Student: The target is an SMI1/KNR4 family protein from Austwickia sp. TVS 96-490-7B.

Target sequence: MSHKDYIRATSVIREKIEDCDLVGPRNHDLIVAAEAILGFTFPRDLRHFIAEFGAGDIGGSEVYGVVANRPDSVGPPDGVKLTVLARTEWSLPANFFVLYFDGFEYYYIIDCKSSEDPPILAWFPGEAVNPKKEFITHGSFGEFLEELASWIEE

Starting minibinder: SAYRLAIGMRFFKEFNKIYRKYRGKSIEEQVAIFEKYLKDKGVSDDDSAVALELFRKFLKYKFQ

The two are predicted to dock like this:
């Protein structure tokens, strides 16, 4: 279970918060409103991340999350708006949340209904989601976040 | 493609490292730094061409 990776990652983020640009804590009502729009609940560690940090830049890497409960939210790092757009414009299946763009080709997505701690997949907009091993970027959200946090120190 | 994804994943840490260290430099200057890194590491010409293409895309995204 990758929860230990998540704990280590968030410890680093808190220590180096001045190298981040995060929107900050999202309260329960804001998260529930986001989940209602999306049609699923967030997996455990993603939900913890949103509750404490919301969304935003971690040392130069922008993680999508929950910014506001309004449908007219500004762009990045609003993952709710981006996920809804990805469904309507690029055929993203309804269970996935969009976490991150790699800067050149692939979005990183997470299946919010498959398990408590699902893997992160690379997805090219407009194509079918591919669960094969070579499209798994990280075994969990905690591993993903720990990699981003490791880059703050560099 | 799976190949391009693999190249991107292989060098993604270095993309971020160069960008963070050389933020004040132009795209061309940062690409030159990454090209030197690829040569110093003995990366093949074919892999280097793809890596450089992906790095340019990465920088254009970051400079938006």
């Amino acid at each position: 279970m990758s929860h230990k990776d998540y704990i280590r990652a968030t410890s680093v983020i808190r220590e180096k918060i001045e190298d981040c640009d995060l929107v900050g804590p999202r309260n329960h009502d804001l998260i529930v409103a986001a989940e209602a729009i999306l049609g699923f609940t967030f997996p455990r560690d993603l939900r913890h991340f949103i509750a404490e940090f919301g969304a935003g830049d971690i040392g130069g890497s922008e993680v999508y999350g929950v910014v506001a409960n309004r449908p007219d939210s500004v762009g990045p790092p609003d993952g709710v708006k981006l996920t809804v757009l990805a469904r309507t414009e690029w055929s993203l299946p309804a269970n996935f949340f969009v976490l991150y763009f790699d800067g050149f080709e692939y979005y990183y997505i997470i299946d919010c209904k498959s398990s408590e701690d699902p893997p992160i997949l690379a997805w090219f907009p407009g194509e079918a989601v591919n669960p094969k091993k070579e499209f798994i970027t990280h075994g969990s959200f905690g591993e993903f976040l720990e990699e981003l946090a490791s880059w703050i120190e560099e | 493609s799976a190949y391009r994804l693999a190249i991107g994943m292989r060098f993604f840490k270095e993309f971020n490292k160069i960008y963070r260290k050389y933020r004040g430099k132009s795209i061309e200057e940062q690409v030159a730094i990454f090209e030197k890194y690829l040569k110093d590491k003995g990366v093949s010409d074919d892999d280097s061409a793809v890596a450089l293409e992906l790095f340019r895309k990465f920088l254009k995204y970051k400079f938006q």

All structures and binding effects here are computed predictions, not experimental findings.

The first trial is N16→Q/K57→R, in binder helices 1 and 3. The start has no reliable pose, so neither residue has known contacts. Any binding benefit?

Tutor: No benefit and no harm are predicted. The pose remains uncertain, and the start stays the reference, the design each trial builds on and is compared with.

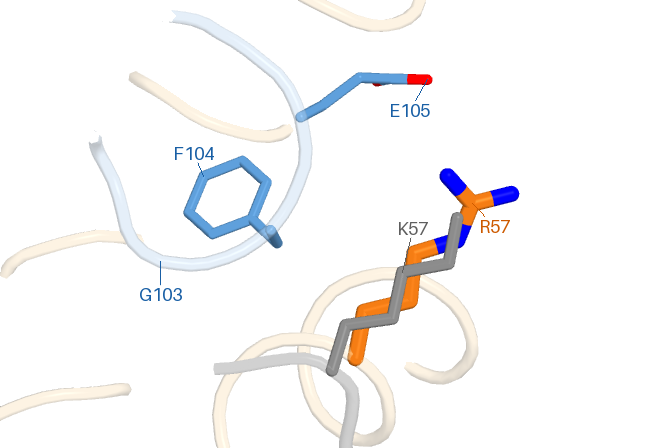
K57→R near target G103, F104 and E105, with the old side chain gray, the new orange and target residues blue. Each close-up shows one of several predicted models, with close polar atoms joined by dashes; the description keeps to bonds found in a majority of the models.

Student: Classify N16→D, again with no contacts to go on: enhancing, neutral or detrimental?

Tutor: Neutral, as modelled. The binder still finds no convincing placement.

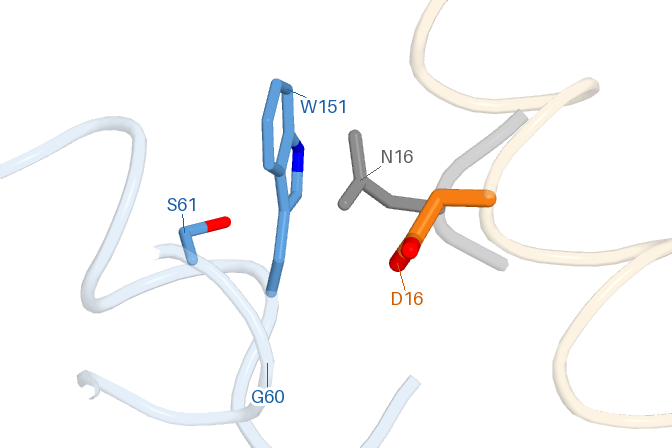
N16→D near target G60, S61 and W151.

Student: Does R20→K/K62→R, in helices 1 and 3 of this unplaced binder, improve binding?

Tutor: No, predicted binding worsens. Both edits preserve charge, and without a pose the loss can't be explained or pinned on either.

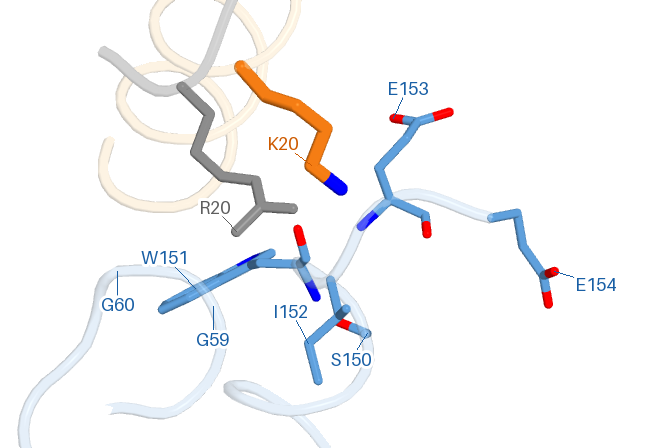
R20→K near target G59, W151 and E153.

Student: Sort N16→H/L54→M, in the same two helices and also without known partners: stronger binder, weaker binder or no change?

Tutor: A stronger predicted binder, and the new reference. A pose emerges, with H16 against target W151 and M54 against target F104. Histidine's ring and methionine's flexible chain plausibly suit these aromatics, though neither edit can take sole credit.

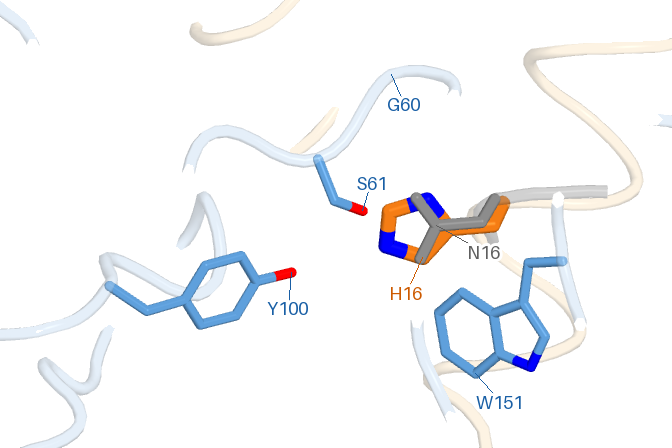
N16→H near target S61, Y100 and W151.

Student: Binder R20 now hydrogen-bonds to the target's G59 backbone and rests against its E153. Does R20→S outperform the reference?

Tutor: No, they are expected to perform alike. Serine only grazes target W151 and E153, so arginine's contacts seem dispensable. R20 stays.

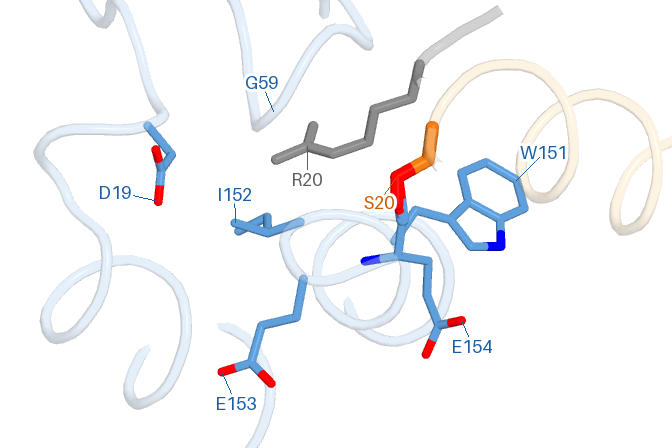
R20→S near target G59, W151 and E153.

Student: L5, in helix 1, nestles against target Y106, A122 and F135. Would binding be better or worse after L5→A?

Tutor: Neither, it is predicted to be similar. Alanine loses A122 but keeps both rings, and its backbone hydrogen-bonds to Y106. Binder R4 and M9 gain packing against target E105 and F135 respectively, perhaps compensating. L5 stays.

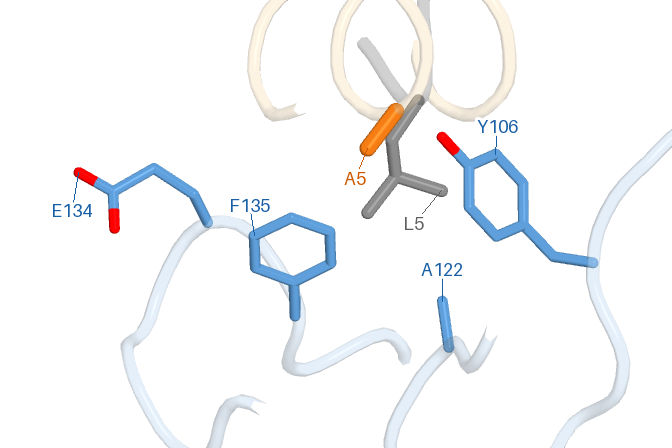
L5→A near target Y106, A122 and F135.

Student: Its neighbor R4 forms a salt bridge with target E105. Any benefit from R4→K?

Tutor: None. It's a large predicted liability, and the pose becomes unreliable. Lysine keeps the charge, so arginine's reach or its broad hydrogen-bonding tip probably matters.

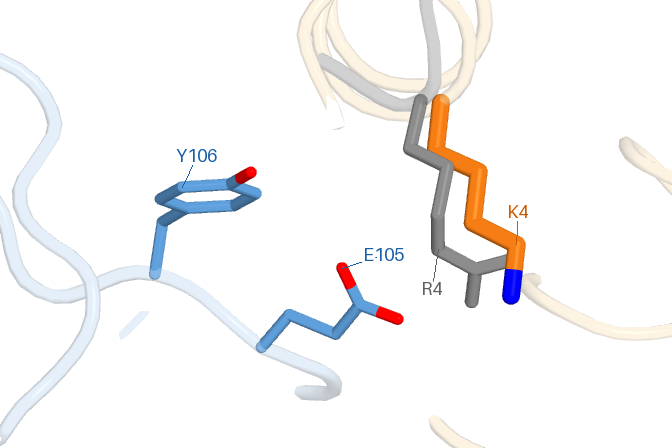
R4→K near target E105 and Y106.

Student: Y61, in helix 3, lies against target F101 and G103. How would you classify Y61→R?

Tutor: Strongly detrimental in the prediction, with no dependable pose left. A flat ring likely suits that phenylalanine and glycine surface better than a flexible, charged chain.

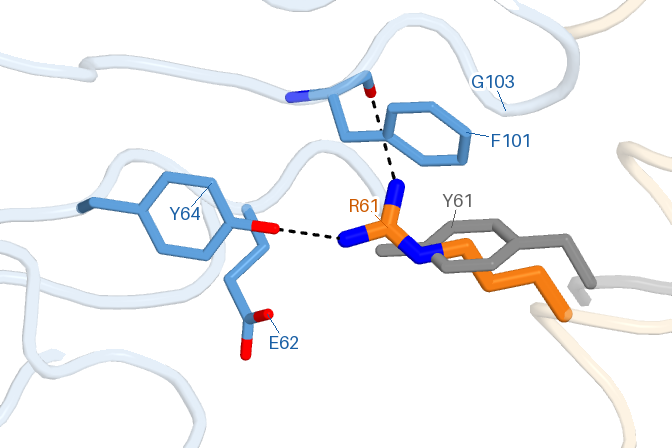
Y61→R near target Y64, F101 and G103.

Student: Back to L5, on target Y106, A122 and F135. Does L5→R improve binding?

Tutor: No, the computed effect is roughly neutral, so leucine remains. Arginine keeps both rings, probably through its hydrocarbon stem, and hydrogen-bonds to the target's E134 backbone, while binder A2 loses target F135.

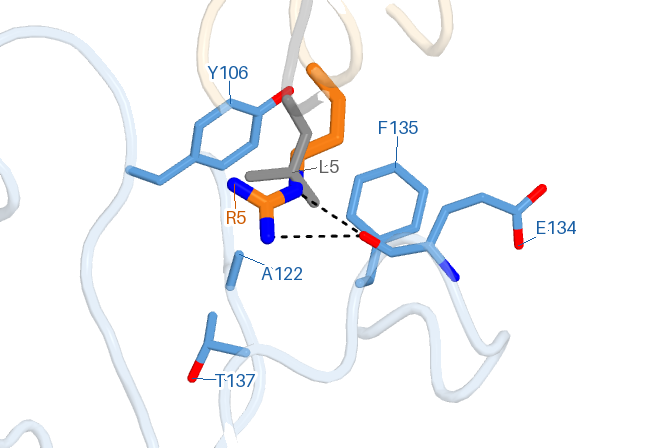
L5→R near target Y106, E134 and F135.

Student: K62, in helix 3, hydrogen-bonds to the backbone of target G60. Where does K62→T fall: stronger, weaker or unchanged?

Tutor: A much weaker predicted binder, with no trustworthy placement. Threonine may be too short to reach that backbone, and it also gives up a positive charge facing an acidic target.

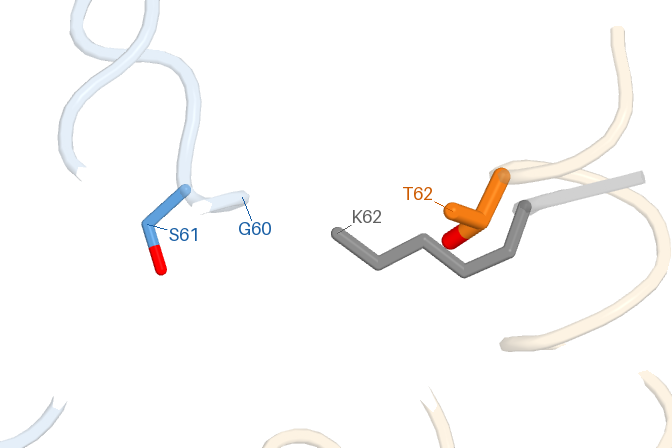
K62→T near target G60 and S61.

Student: K13, in helix 1, just brushes target W151. Does K13→R outperform the reference?

Tutor: No, they perform alike as modelled, and K13 stays. Arginine packs against W151, hydrogen-bonds to target S150 and forms a salt bridge with target E154. The contacts don't explain why nothing is gained.

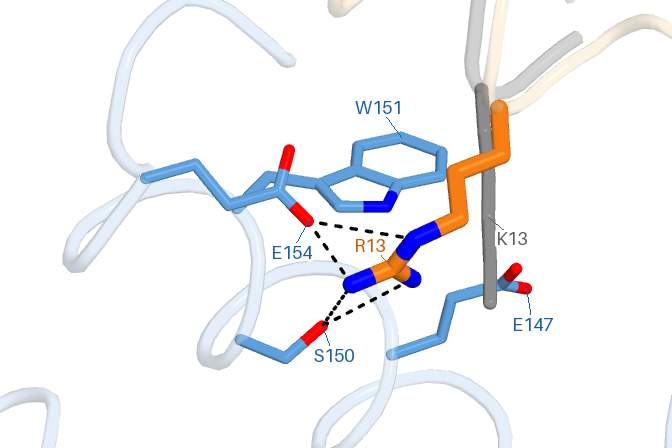
K13→R near target S150, W151 and E154.

Student: Binder K57 leans on target F104. Better or worse after K57→Q?

Tutor: Worse, the prediction suggests, and the pose becomes doubtful. Lysine's long stem may cover the ring better, and its charge may suit nearby target E105.

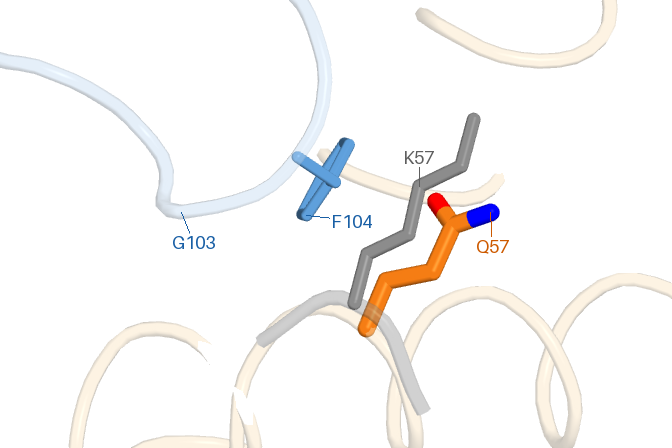
K57→Q near target G103 and F104.

Student: M9, in helix 1, hardly reaches target I136 and T137. Any benefit from M9→R?

Tutor: Yes, a large predicted benefit, making this the reference. Arginine hydrogen-bonds to target Y108 and H138 and forms a salt bridge with target E147, while binder A2 gains contact with target E134. A long, positive side chain apparently finds polar partners that methionine leaves unused.

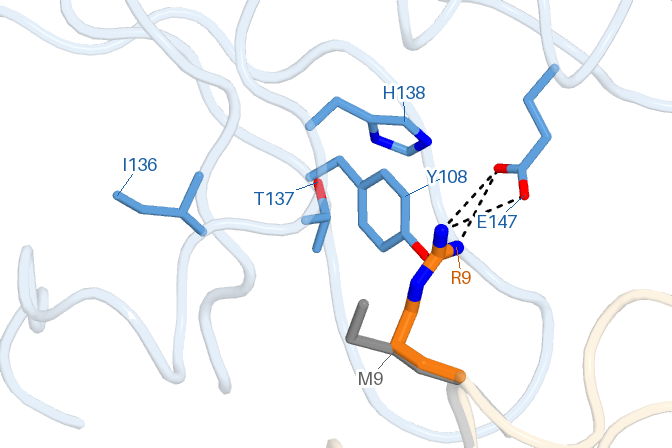
M9→R near target Y108, H138 and E147.

Student: L5 still sits on target Y106, A122 and F135. Is L5→D enhancing, neutral or detrimental?

Tutor: Severely detrimental to predicted affinity, leaving no credible pose. Alanine and arginine are tolerated in the previous reference, so losing leucine is unlikely to be the whole cause. A short, negative side chain probably fits poorly against these rings, near target E105 and E134.

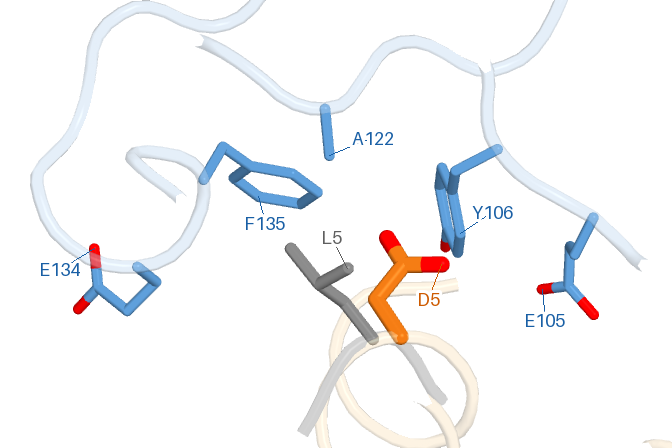
L5→D, laid onto the earlier design's pose, near target Y106, E134 and F135.

Student: F12, in helix 1, contacts target Y100, D102, F104 and W151. Does F12→H improve binding?

Tutor: Yes, as predicted, and it becomes the reference. Histidine keeps those partners and adds a hydrogen bond to the D102 backbone, so a polar ring seems to serve both purposes. Binder R9 also gains packing and a backbone hydrogen bond at target T137, and binder R20 settles against target E153.

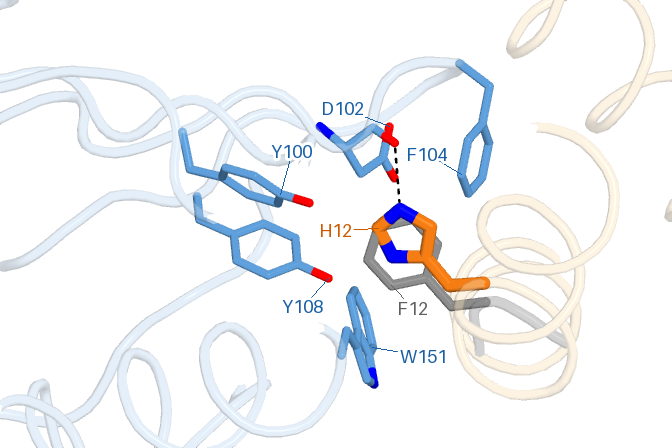
F12→H near target Y100, D102, F104 and W151.

Student: F15, in helix 1, touches target F104, and binder Y61 still covers target F101 and G103. Sort F15→L/Y61→R: stronger, weaker or no change?

Tutor: Far weaker, by prediction. L15 keeps F104, but R61 keeps only F101. Binder R9 loses its salt bridge, and binder H16 and R20 lose their packing on target W151 and E153. New links from binder H12 to target Y100 and binder K57 to target E105 don't make up for it. Y61→R is suspect, given its earlier result alone, but the share of F15→L is unknown.

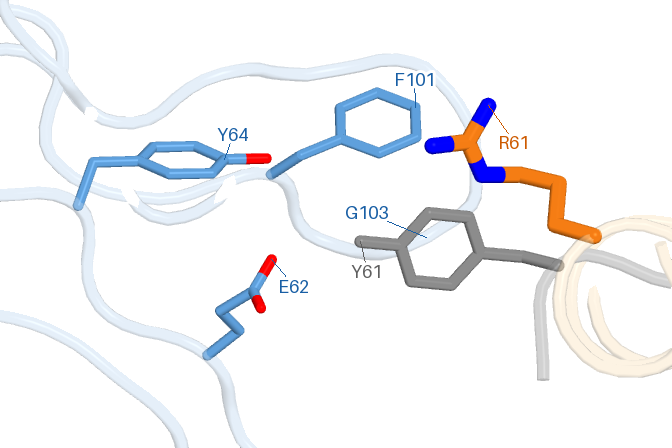
Y61→R near target E62, Y64, F101 and G103.

Student: Binder H16 rests on target W151, and binder M54 on target F104. Does H16→D/M54→L outperform the reference?

Tutor: No, it is predicted to underperform. L54 still meets F104, but D16 only skims W151. Binder R9 loses its salt bridge and R4 its packing on target E105, though binder K57 gains a salt bridge there. Losing the ring against W151 is a plausible cause, but the two edits aren't separated.

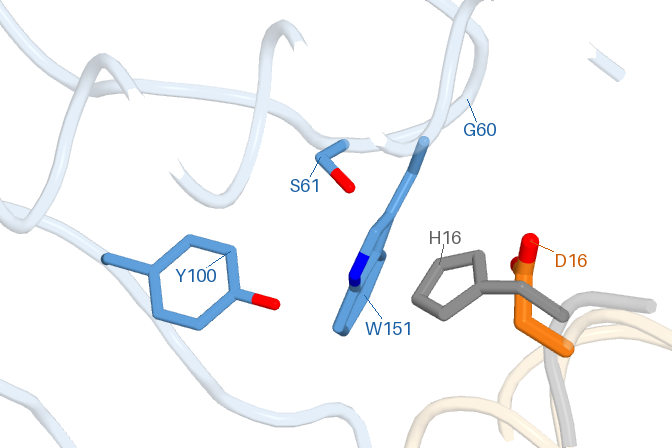
H16→D near target S61, Y100 and W151.

Student: Which design is best overall?

Tutor: The one carrying M9→R/F12→H/N16→H/L54→M. It has a confidently modelled interface and is predicted to bind far better than the start.

Final sequence: SAYRLAIGRRFHKEFHKIYRKYRGKSIEEQVAIFEKYLKDKGVSDDDSAVALEMFRKFLKYKFQ

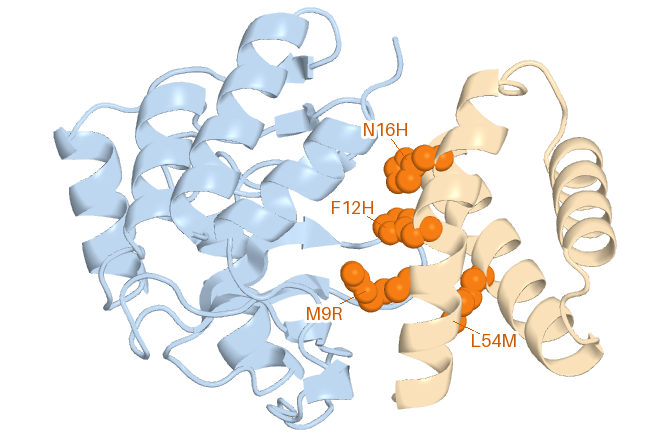
The final complex, target pale blue and binder pale orange, with side chains that differ from the start as orange spheres.

Student: What does this target want from a binder?

Tutor: The predictions favor covering its aromatic residues while reaching its acids and backbone with long, positive side chains. In helix 1, that means R4 for target E105, R9 for target E147 and T137, and a hydrogen-bonding ring, H12, among target Y100, D102, F104 and W151. In helix 3, they favor K57 along target F104, the Y61 ring on target F101 and G103, and K62 at the target's G60 backbone. H16 on target W151 and M54 on target F104 are supported as a pair.

Binder positions 5, 13 and 20 tolerate some change, and extra contacts there need not help. The predictions argue against aspartate at 5, arginine in place of the ring at 61, shorter neutral residues at 57 or 62, and even a charge-preserving lysine at 4.